The target was large ribosomal subunit protein mL53 from Leptosphaeriaceae, or possibly one domain of it.

Target sequence: MITRFLTDVRVTFNPFSPRSKPARLFLSLIPPNARLDGMLIDSKMLPRSSKEPASLTVKFKDGKEMHMDLDKMRITDVMAEVDRHSRQLARKEELSGN

Starting nanobody, numbered sequentially along the chain: QVQLVETGGGLVQAGGSLRLSCVASGGSPIIAVIGWFRQAPGKERDFVAGIMIGAGILYYQDSVKGRFTISRDNAKNTVYLQMNSLKPEDTAVYYCKAVAYDYDDDDDEYDVWGRGTLVTVSS

Structure prediction before any mutation:
């Protein structure tokens, strides 16, 4: 997963839920040095009684914000959505260096 | 299957401190999430603090934030709950809980509870 264009990551879920795996895997894919490089990571725990779906919001360096319903997505779906926009930003970066 | 054993409970005066320990043993499971829950007399079991293994993200119930600290010793396969500025309302049986899976089937996660350790805070 391409993470160098992410500025903000917000995850809202219950880590002890049977459905917590996509959110936990996403957070595990973030490089250990991302926070040192300025990425803001905020993880909020949903109460056990909450009916809210697990959610992920990411913000990119160009100001684009994505919101994803993690109850409906596998980790590979999440990675594909993030990487699609990151590849566009990588392409723009290459063209501006020409 | 993994087994969880809590220690460190006891009687303490209000304003005092205790450190609880949760030792994970048995098999060779991978722990994804581990934390502490508590059950006061006549109440339901309630979340206290937790740690997501790998990413190292910590979670606290609002009523304990700033007073309790969860930590982990990877070498000892042990999770600690440092409880400071204890209040009588913190009196409960404290349980360790983990979400775990075996290395050969990471899609079959299961819950494990410890037996609990009693904490009594007197005024």
């Amino acid at each position: 997963m391409i993470t160098r264009f992410l500025t903000d990551v917000r995850v809202t879920f219950n880590p002890f839920s049977p459905r917590s795996k996509p959110a936990r895997l996403f957070l595990s894919l973030i490089p250990p040095n991302a926070r040192l490089d300025g990425m803001l990571i905020d993880s909020k725990m949903l109460p056990r009684s909450s009916k809210e779906p697990a959610s992920l919001t990411v913000k990119f360096k160009d100001g684009k914000e994505m919101h994803m319903d993690l109850d409906k997505m596998r980790i590979t779906d999440v990675m594909a959505e993030v990487d699609r926009h990151s590849r566009q930003l990588a392409r723009k970066e290459e063209l501006s260096g020409n | 299957q993994v087994q969880l054993v809590e220690t460190g409970g006891g009687l303490v005066q209000a304003g005092g401190s205790l450190r609880l320990s949760c030792v994970a043993s048995g098999g060779s499971p991978i722990i994804a999430v581990i934390g502490w829950f508590r059950q006061a007399p006549g109440k339901e079991r309630d979340f206290v603090a937790g740690i997501m293994i790998g990413a190292g993200i910590l979670y606290y119930q609002d009523s304990v934030k700033g007073r309790f600290t969860i930590s982990r010793d990877n070498a000892k396969n042990t999770v600690y709950l440092q409880m400071n500025s204890l209040k009588p309302e913190d009196t409960a049986v404290y349980y360790c809980k983990a979400v775990a899976y075996d290395y050969d089937d990471d899609d079959d996660e299961y819950d494990v509870w410890g037996r609990g350790t009693l904490v009594t805070v007197s005024s």

All structures and binding effects here were computed, not measured, and could be mistaken.

Once A32L, M52A and A55T were in the sequence, predicted affinity fell. In CDR2, M52 had rested against the target's R24 and L27, and alanine reached neither. T55 met target L27 and made a backbone hydrogen bond to R35, while L32 in CDR1 only grazed the target. Shortening residue 52 seemed the likeliest cost.

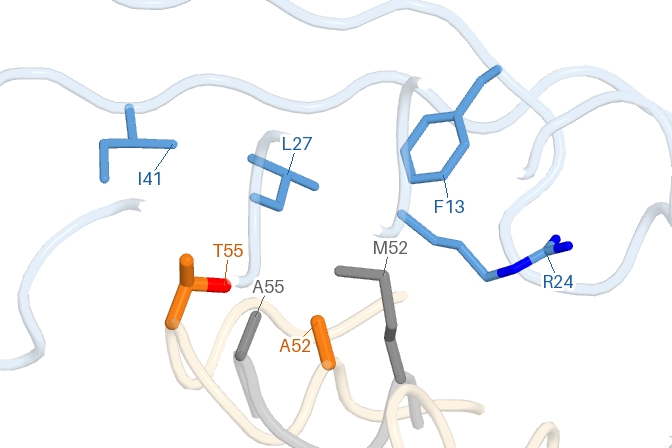
A55T and M52A near target F13, R24, L27 and I41, with old side chains gray, new ones orange and target residues blue. The close-ups each come from a single predicted structure, whose polar contacts are dashed; the text counts only contacts that most of the models share.

Engineered into the starting design, D106Y and E109T loosened modelled binding. In CDR3, Y106 kept the aspartate's backbone hydrogen bond to target K21. T109 lay against that lysine but could not replace the glutamate's salt bridge to target R24, which probably explained the loss.

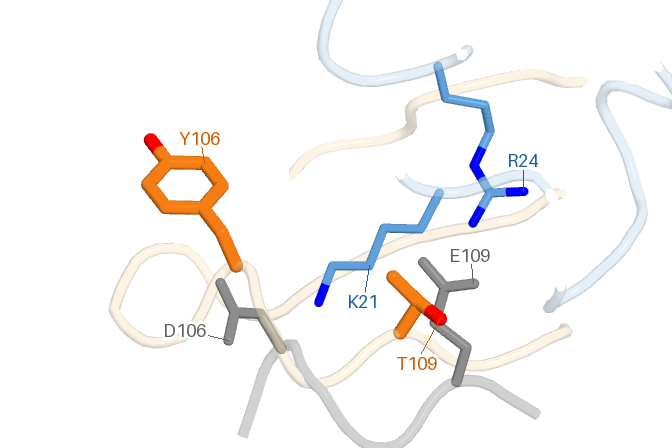
E109T and D106Y beside target K21 and R24.

Checked in silico, A55Y, Y59T and D106Q looked like a major downgrade. The complex could not be placed reliably, so there were no new contacts to read. The CDR2 residue Y59 had covered target P15, S43 and M45 and hydrogen-bonded to S43, a span threonine could hardly match, though the bulky Y55 might also have interfered.

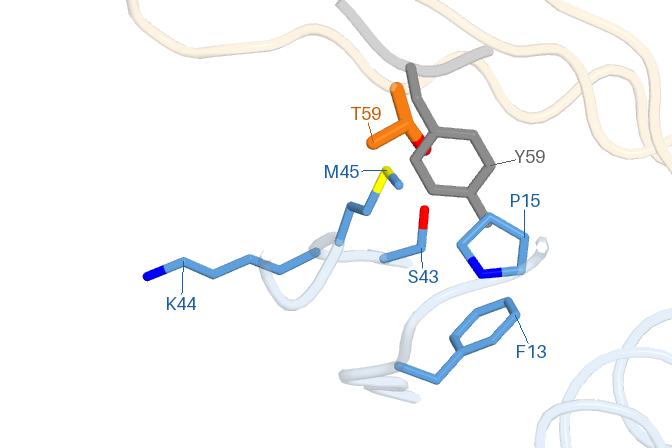
Y59T with target F13, P15, S43, K44 and M45.

Carrying G35D, D106E and D107G, the modelled complex appeared far less stable. The nanobody shifted as D35, replacing a CDR1 glycine that had skimmed target F16, paired with target R24. Residues 106 and 107 lost their hold on target K21, and the binder's V33 left P15 and F16. A new salt bridge was apparently poor compensation for that hydrophobic packing.

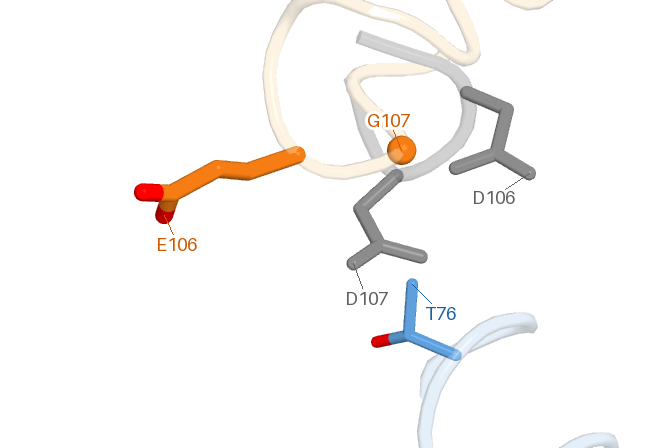
D107G and D106E near target T76, with the old binder laid onto the new pose.

G54A, D106Y and D107E were predicted to boost binding, and this variant became the best design so far. A54 gave CDR2 a contact with target S28 that glycine had lacked, and Y106 settled on target L25. The longer E107 kept the salt bridge to target K21 and added a backbone hydrogen bond. The binder's A55 also bonded to target R35, and A32 and V99 closed on R24. No single edit could be credited, but the return of D106Y strengthened the earlier suspicion of E109T.

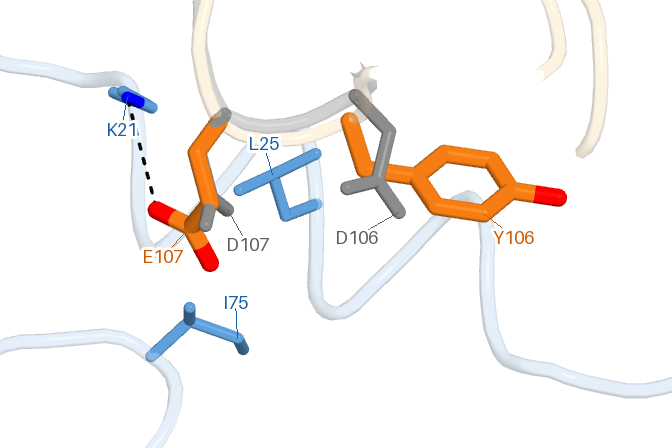
D107E and D106Y near target K21, L25 and I75, with the old binder laid onto the new pose.

With A55Y, Y59L and E109Y added to that design, predicted affinity dropped sharply. Again no trustworthy pose emerged. The edits removed both the Y59 hydroxyl and the charge that had paired with target R24, and put a large ring where A55 had met target L27. Any of these could have been responsible.

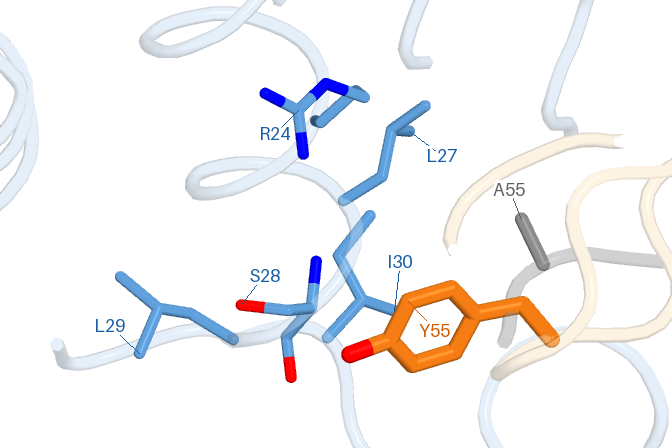
A55Y with target R24, L27, S28, L29 and I30.

Built into the best design so far, V33I, K97I and E107Q weakened computed binding. I33 still lay on target P15 and F16, and I97 in CDR3 still met F16. Q107 kept the backbone hydrogen bond to target K21 but, being neutral, lost the salt bridge. The binder's A55 and I57 also came off target L27, so the lost charge was only one candidate.

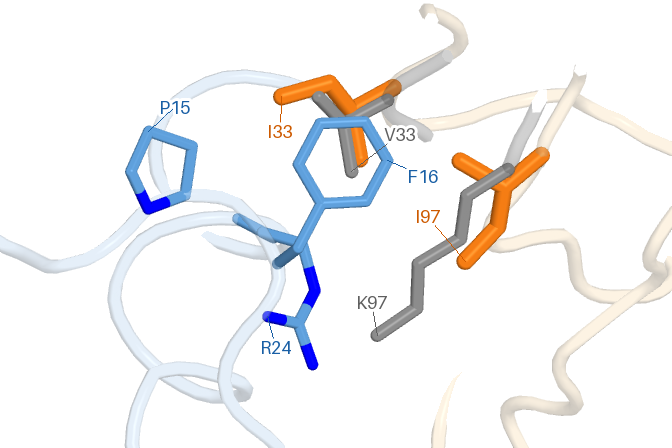
V33I and K97I beside target P15, F16 and R24.

In silico, A54Y, Y106W and E107Q looked like a wash. Y54 and W106 met the same target residues as their predecessors, S28 and L25, so the extra bulk found no new partner. Q107 again gave up the salt bridge to target K21, suggesting that it was dispensable unless the larger rings had offset its loss.

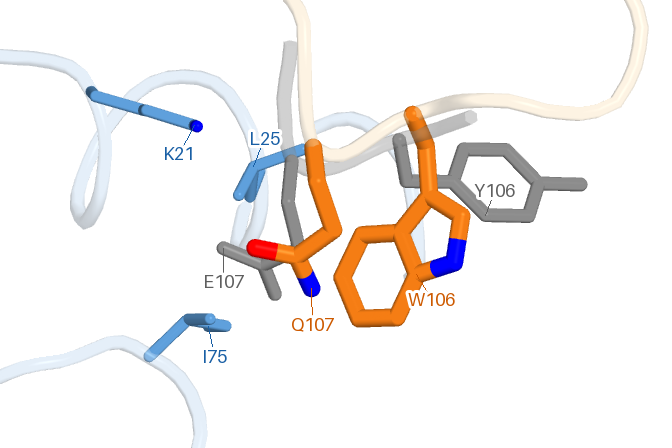
Y106W and E107Q near target K21, L25 and I75.

With G35A and V99E, the predicted complex was far less stable than with the best design so far. In CDR3, V99 had packed against target F16 and R24. Glutamate instead formed a salt bridge to R24 and leaned on K21, while A35 made no lasting contact. The nanobody shifted, once more pulling its V33 off target P15 and F16. Both variants that altered G35 had also put an acid near target F16, so either crowding or charge could have displaced the binder.

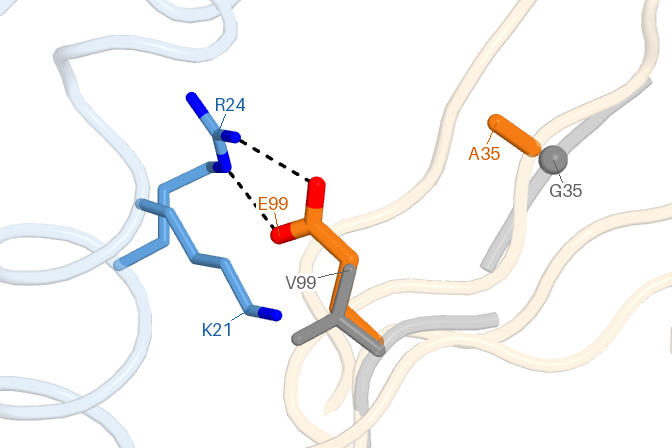
V99E and G35A near target K21 and R24, with the old binder laid onto the new pose.

By the calculations, I34M and M52D compromised binding. Residue 34 in CDR1 only brushed target F16 before and after. M52 had spanned target F13, R24 and L27, whereas aspartate retained only L27, and the binder's A54 and A55 slipped off target S28 and L27. A short, charged side chain seemed ill suited to this largely hydrophobic spot.

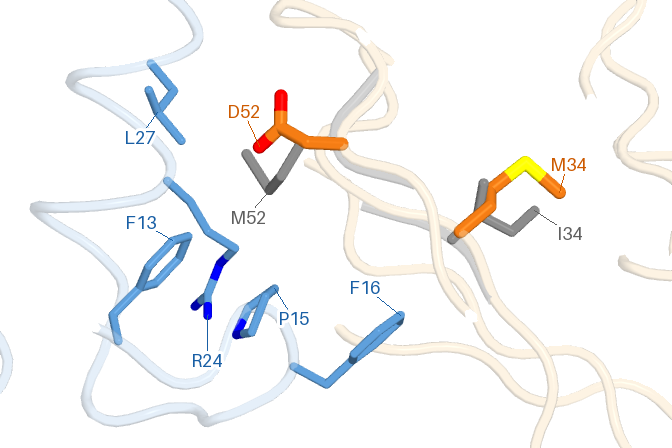
M52D and I34M with target F13, P15, F16, R24 and L27.

When I34M was paired with M52Q, predicted affinity was essentially unchanged. Glutamine also touched only target L27, but the binder's A54 stayed on S28, and A55 traded L27 for I41. Since I34M was common to both variants, the difference lay at position 52, where the longer, neutral side chain was better tolerated than aspartate.

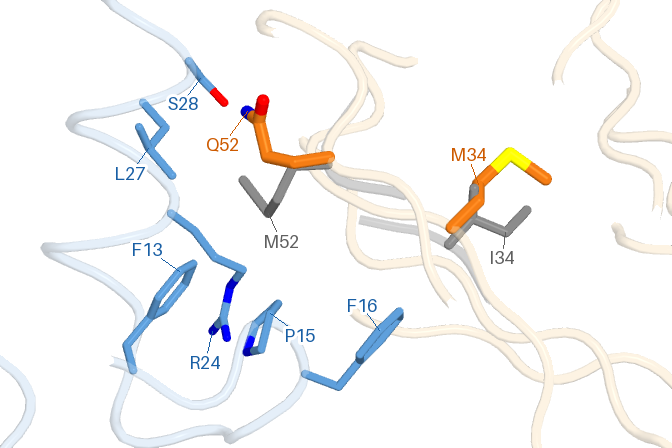
M52Q and I34M with target F13, P15, F16, R24, L27 and S28.

Introducing M52E and A55L tightened modelled binding, and both edits were carried forward. L55 kept the backbone hydrogen bond to target R35 and extended its packing from L27 to I30 and I41, a hydrophobic patch well matched to leucine. E52 touched only target L27 and made no salt bridge, so leucine was the more plausible source of the gain. Still, the tolerance of glutamate suggested that aspartate's problem had been length more than charge.

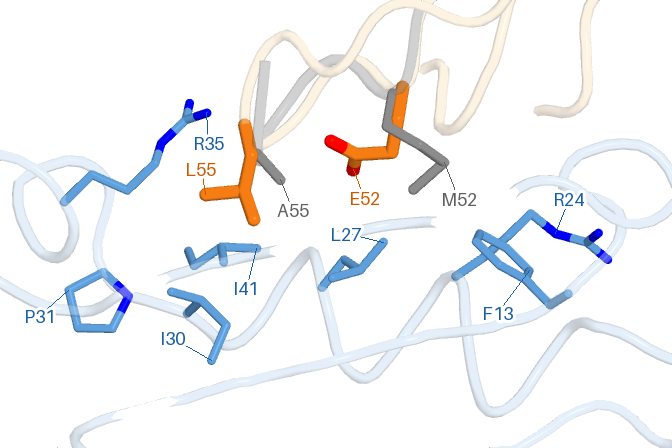
A55L and M52E among target F13, R24, L27, I30, P31, R35 and I41.

Tested computationally, A54G, L55A and E107D looked like a downgrade. Each restored a starting residue. G54 lost target S28, A55 held R35 and I41 but gave up L27 and I30, and D107 lost the salt bridge to K21. This fitted the idea that CDR2 benefited from filling the surface around target L27.

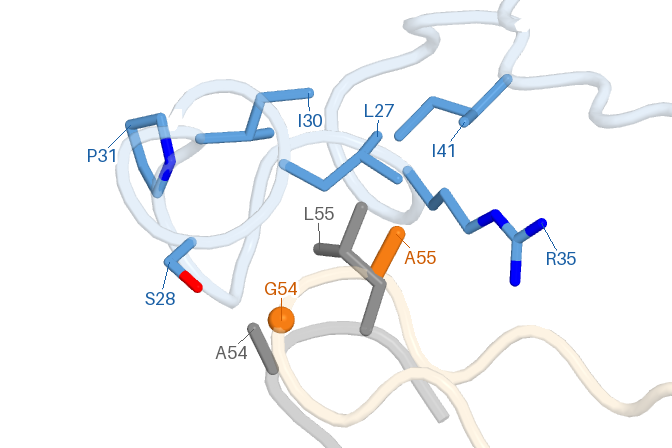
L55A and A54G with target L27, S28, I30, P31, R35 and I41.

Carrying I34M and Y106P, the modelled complex appeared about as stable as with the best design so far. M34 remained at the fringe of target F16, and proline surrendered most of the tyrosine's contact with target L25. That this cost so little implied that the ring at 106 contributed only modestly.

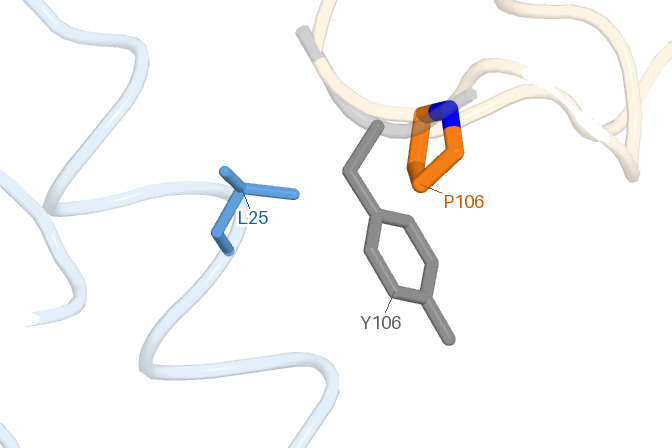
Y106P beside target L25.

L55I, I57V and Y59S were predicted to compromise binding severely. I55 preserved all the leucine's contacts, and V57 exchanged target S43 for F13 and L27. S59, however, lost the hydrogen bond to target S43 and nearly all the packing on P15, S43 and M45. The binder's V99 also left target R24. With the pose still interpretable, this was the clearest sign that Y59 mattered, although it was never changed alone.

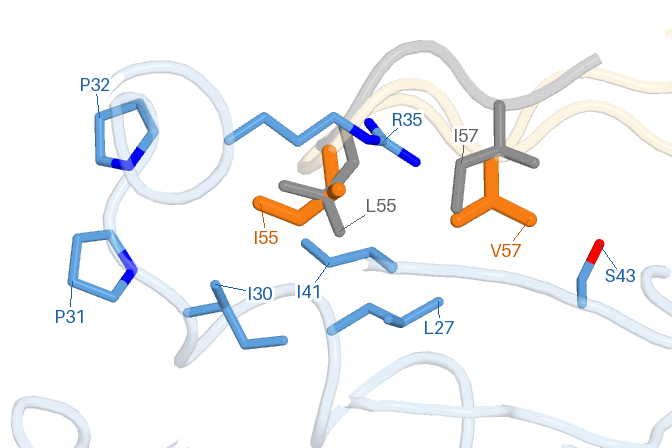
L55I and I57V among target L27, I30, P31, P32, R35, I41 and S43.

Once A54N and V99I were in place, predicted affinity rose, and both were kept. Where alanine had simply rested on target S28, N54 hydrogen-bonded to the backbone of L27, S28 and I30 and packed against S28 and P32. An amide suits such exposed backbone at the end of a helix. The binder's L55 gained target P32, and I57 regained L27. I99 retained valine's partners, target F16 and R24, so the new contacts pointed to N54 without proving it responsible.

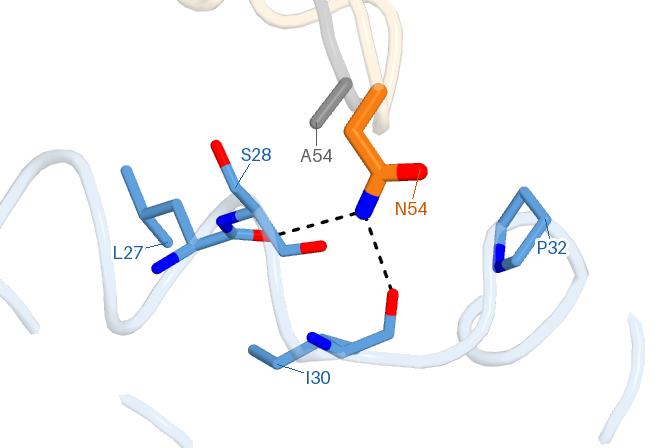
A54N with target L27, S28, I30 and P32.

This was the best design overall, combining M52E, G54N, A55L, V99I, D106Y and D107E relative to the start. It had a confidently modelled interface and was predicted to bind far better than the starting nanobody.

Final sequence: QVQLVETGGGLVQAGGSLRLSCVASGGSPIIAVIGWFRQAPGKERDFVAGIEINLGILYYQDSVKGRFTISRDNAKNTVYLQMNSLKPEDTAVYYCKAIAYDYDDYEDEYDVWGRGTLVTVSS

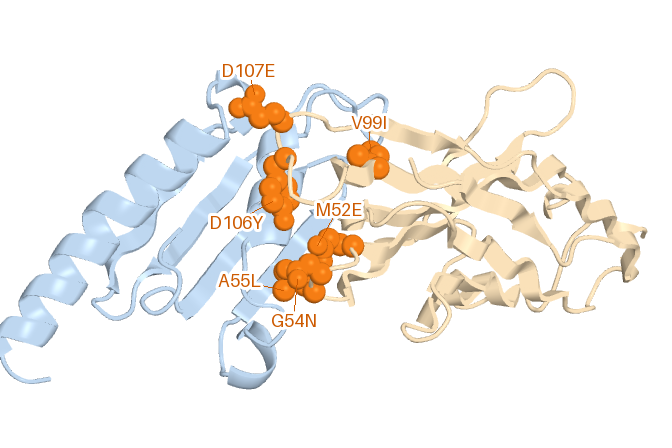
The whole final complex, with the target pale blue, the binder pale orange and side chains that differ from the start as orange spheres.

The predictions favored a binder that covered target P15 and F16 with nonpolar side chains, supplied by V33, I99 and the framework's F37 and F47, and kept Y59 across target P15, S43 and M45. In CDR2, they favored an amide at 54 for the target backbone from L27 to I30, leucine at 55 for the L27, I30 and I41 patch, and a side chain of about methionine's length at 52. Acids suited the basic rim, with binder E109 facing target R24, and E44 and D46 facing R48. Position 106 was permissive, and the salt bridge from 107 to target K21 seemed optional.

The changes to avoid, all inferred from combined edits, were replacing binder Y59, G35 or E109, shortening residue 52, putting tyrosine at 55, and bringing an acid close to target F16.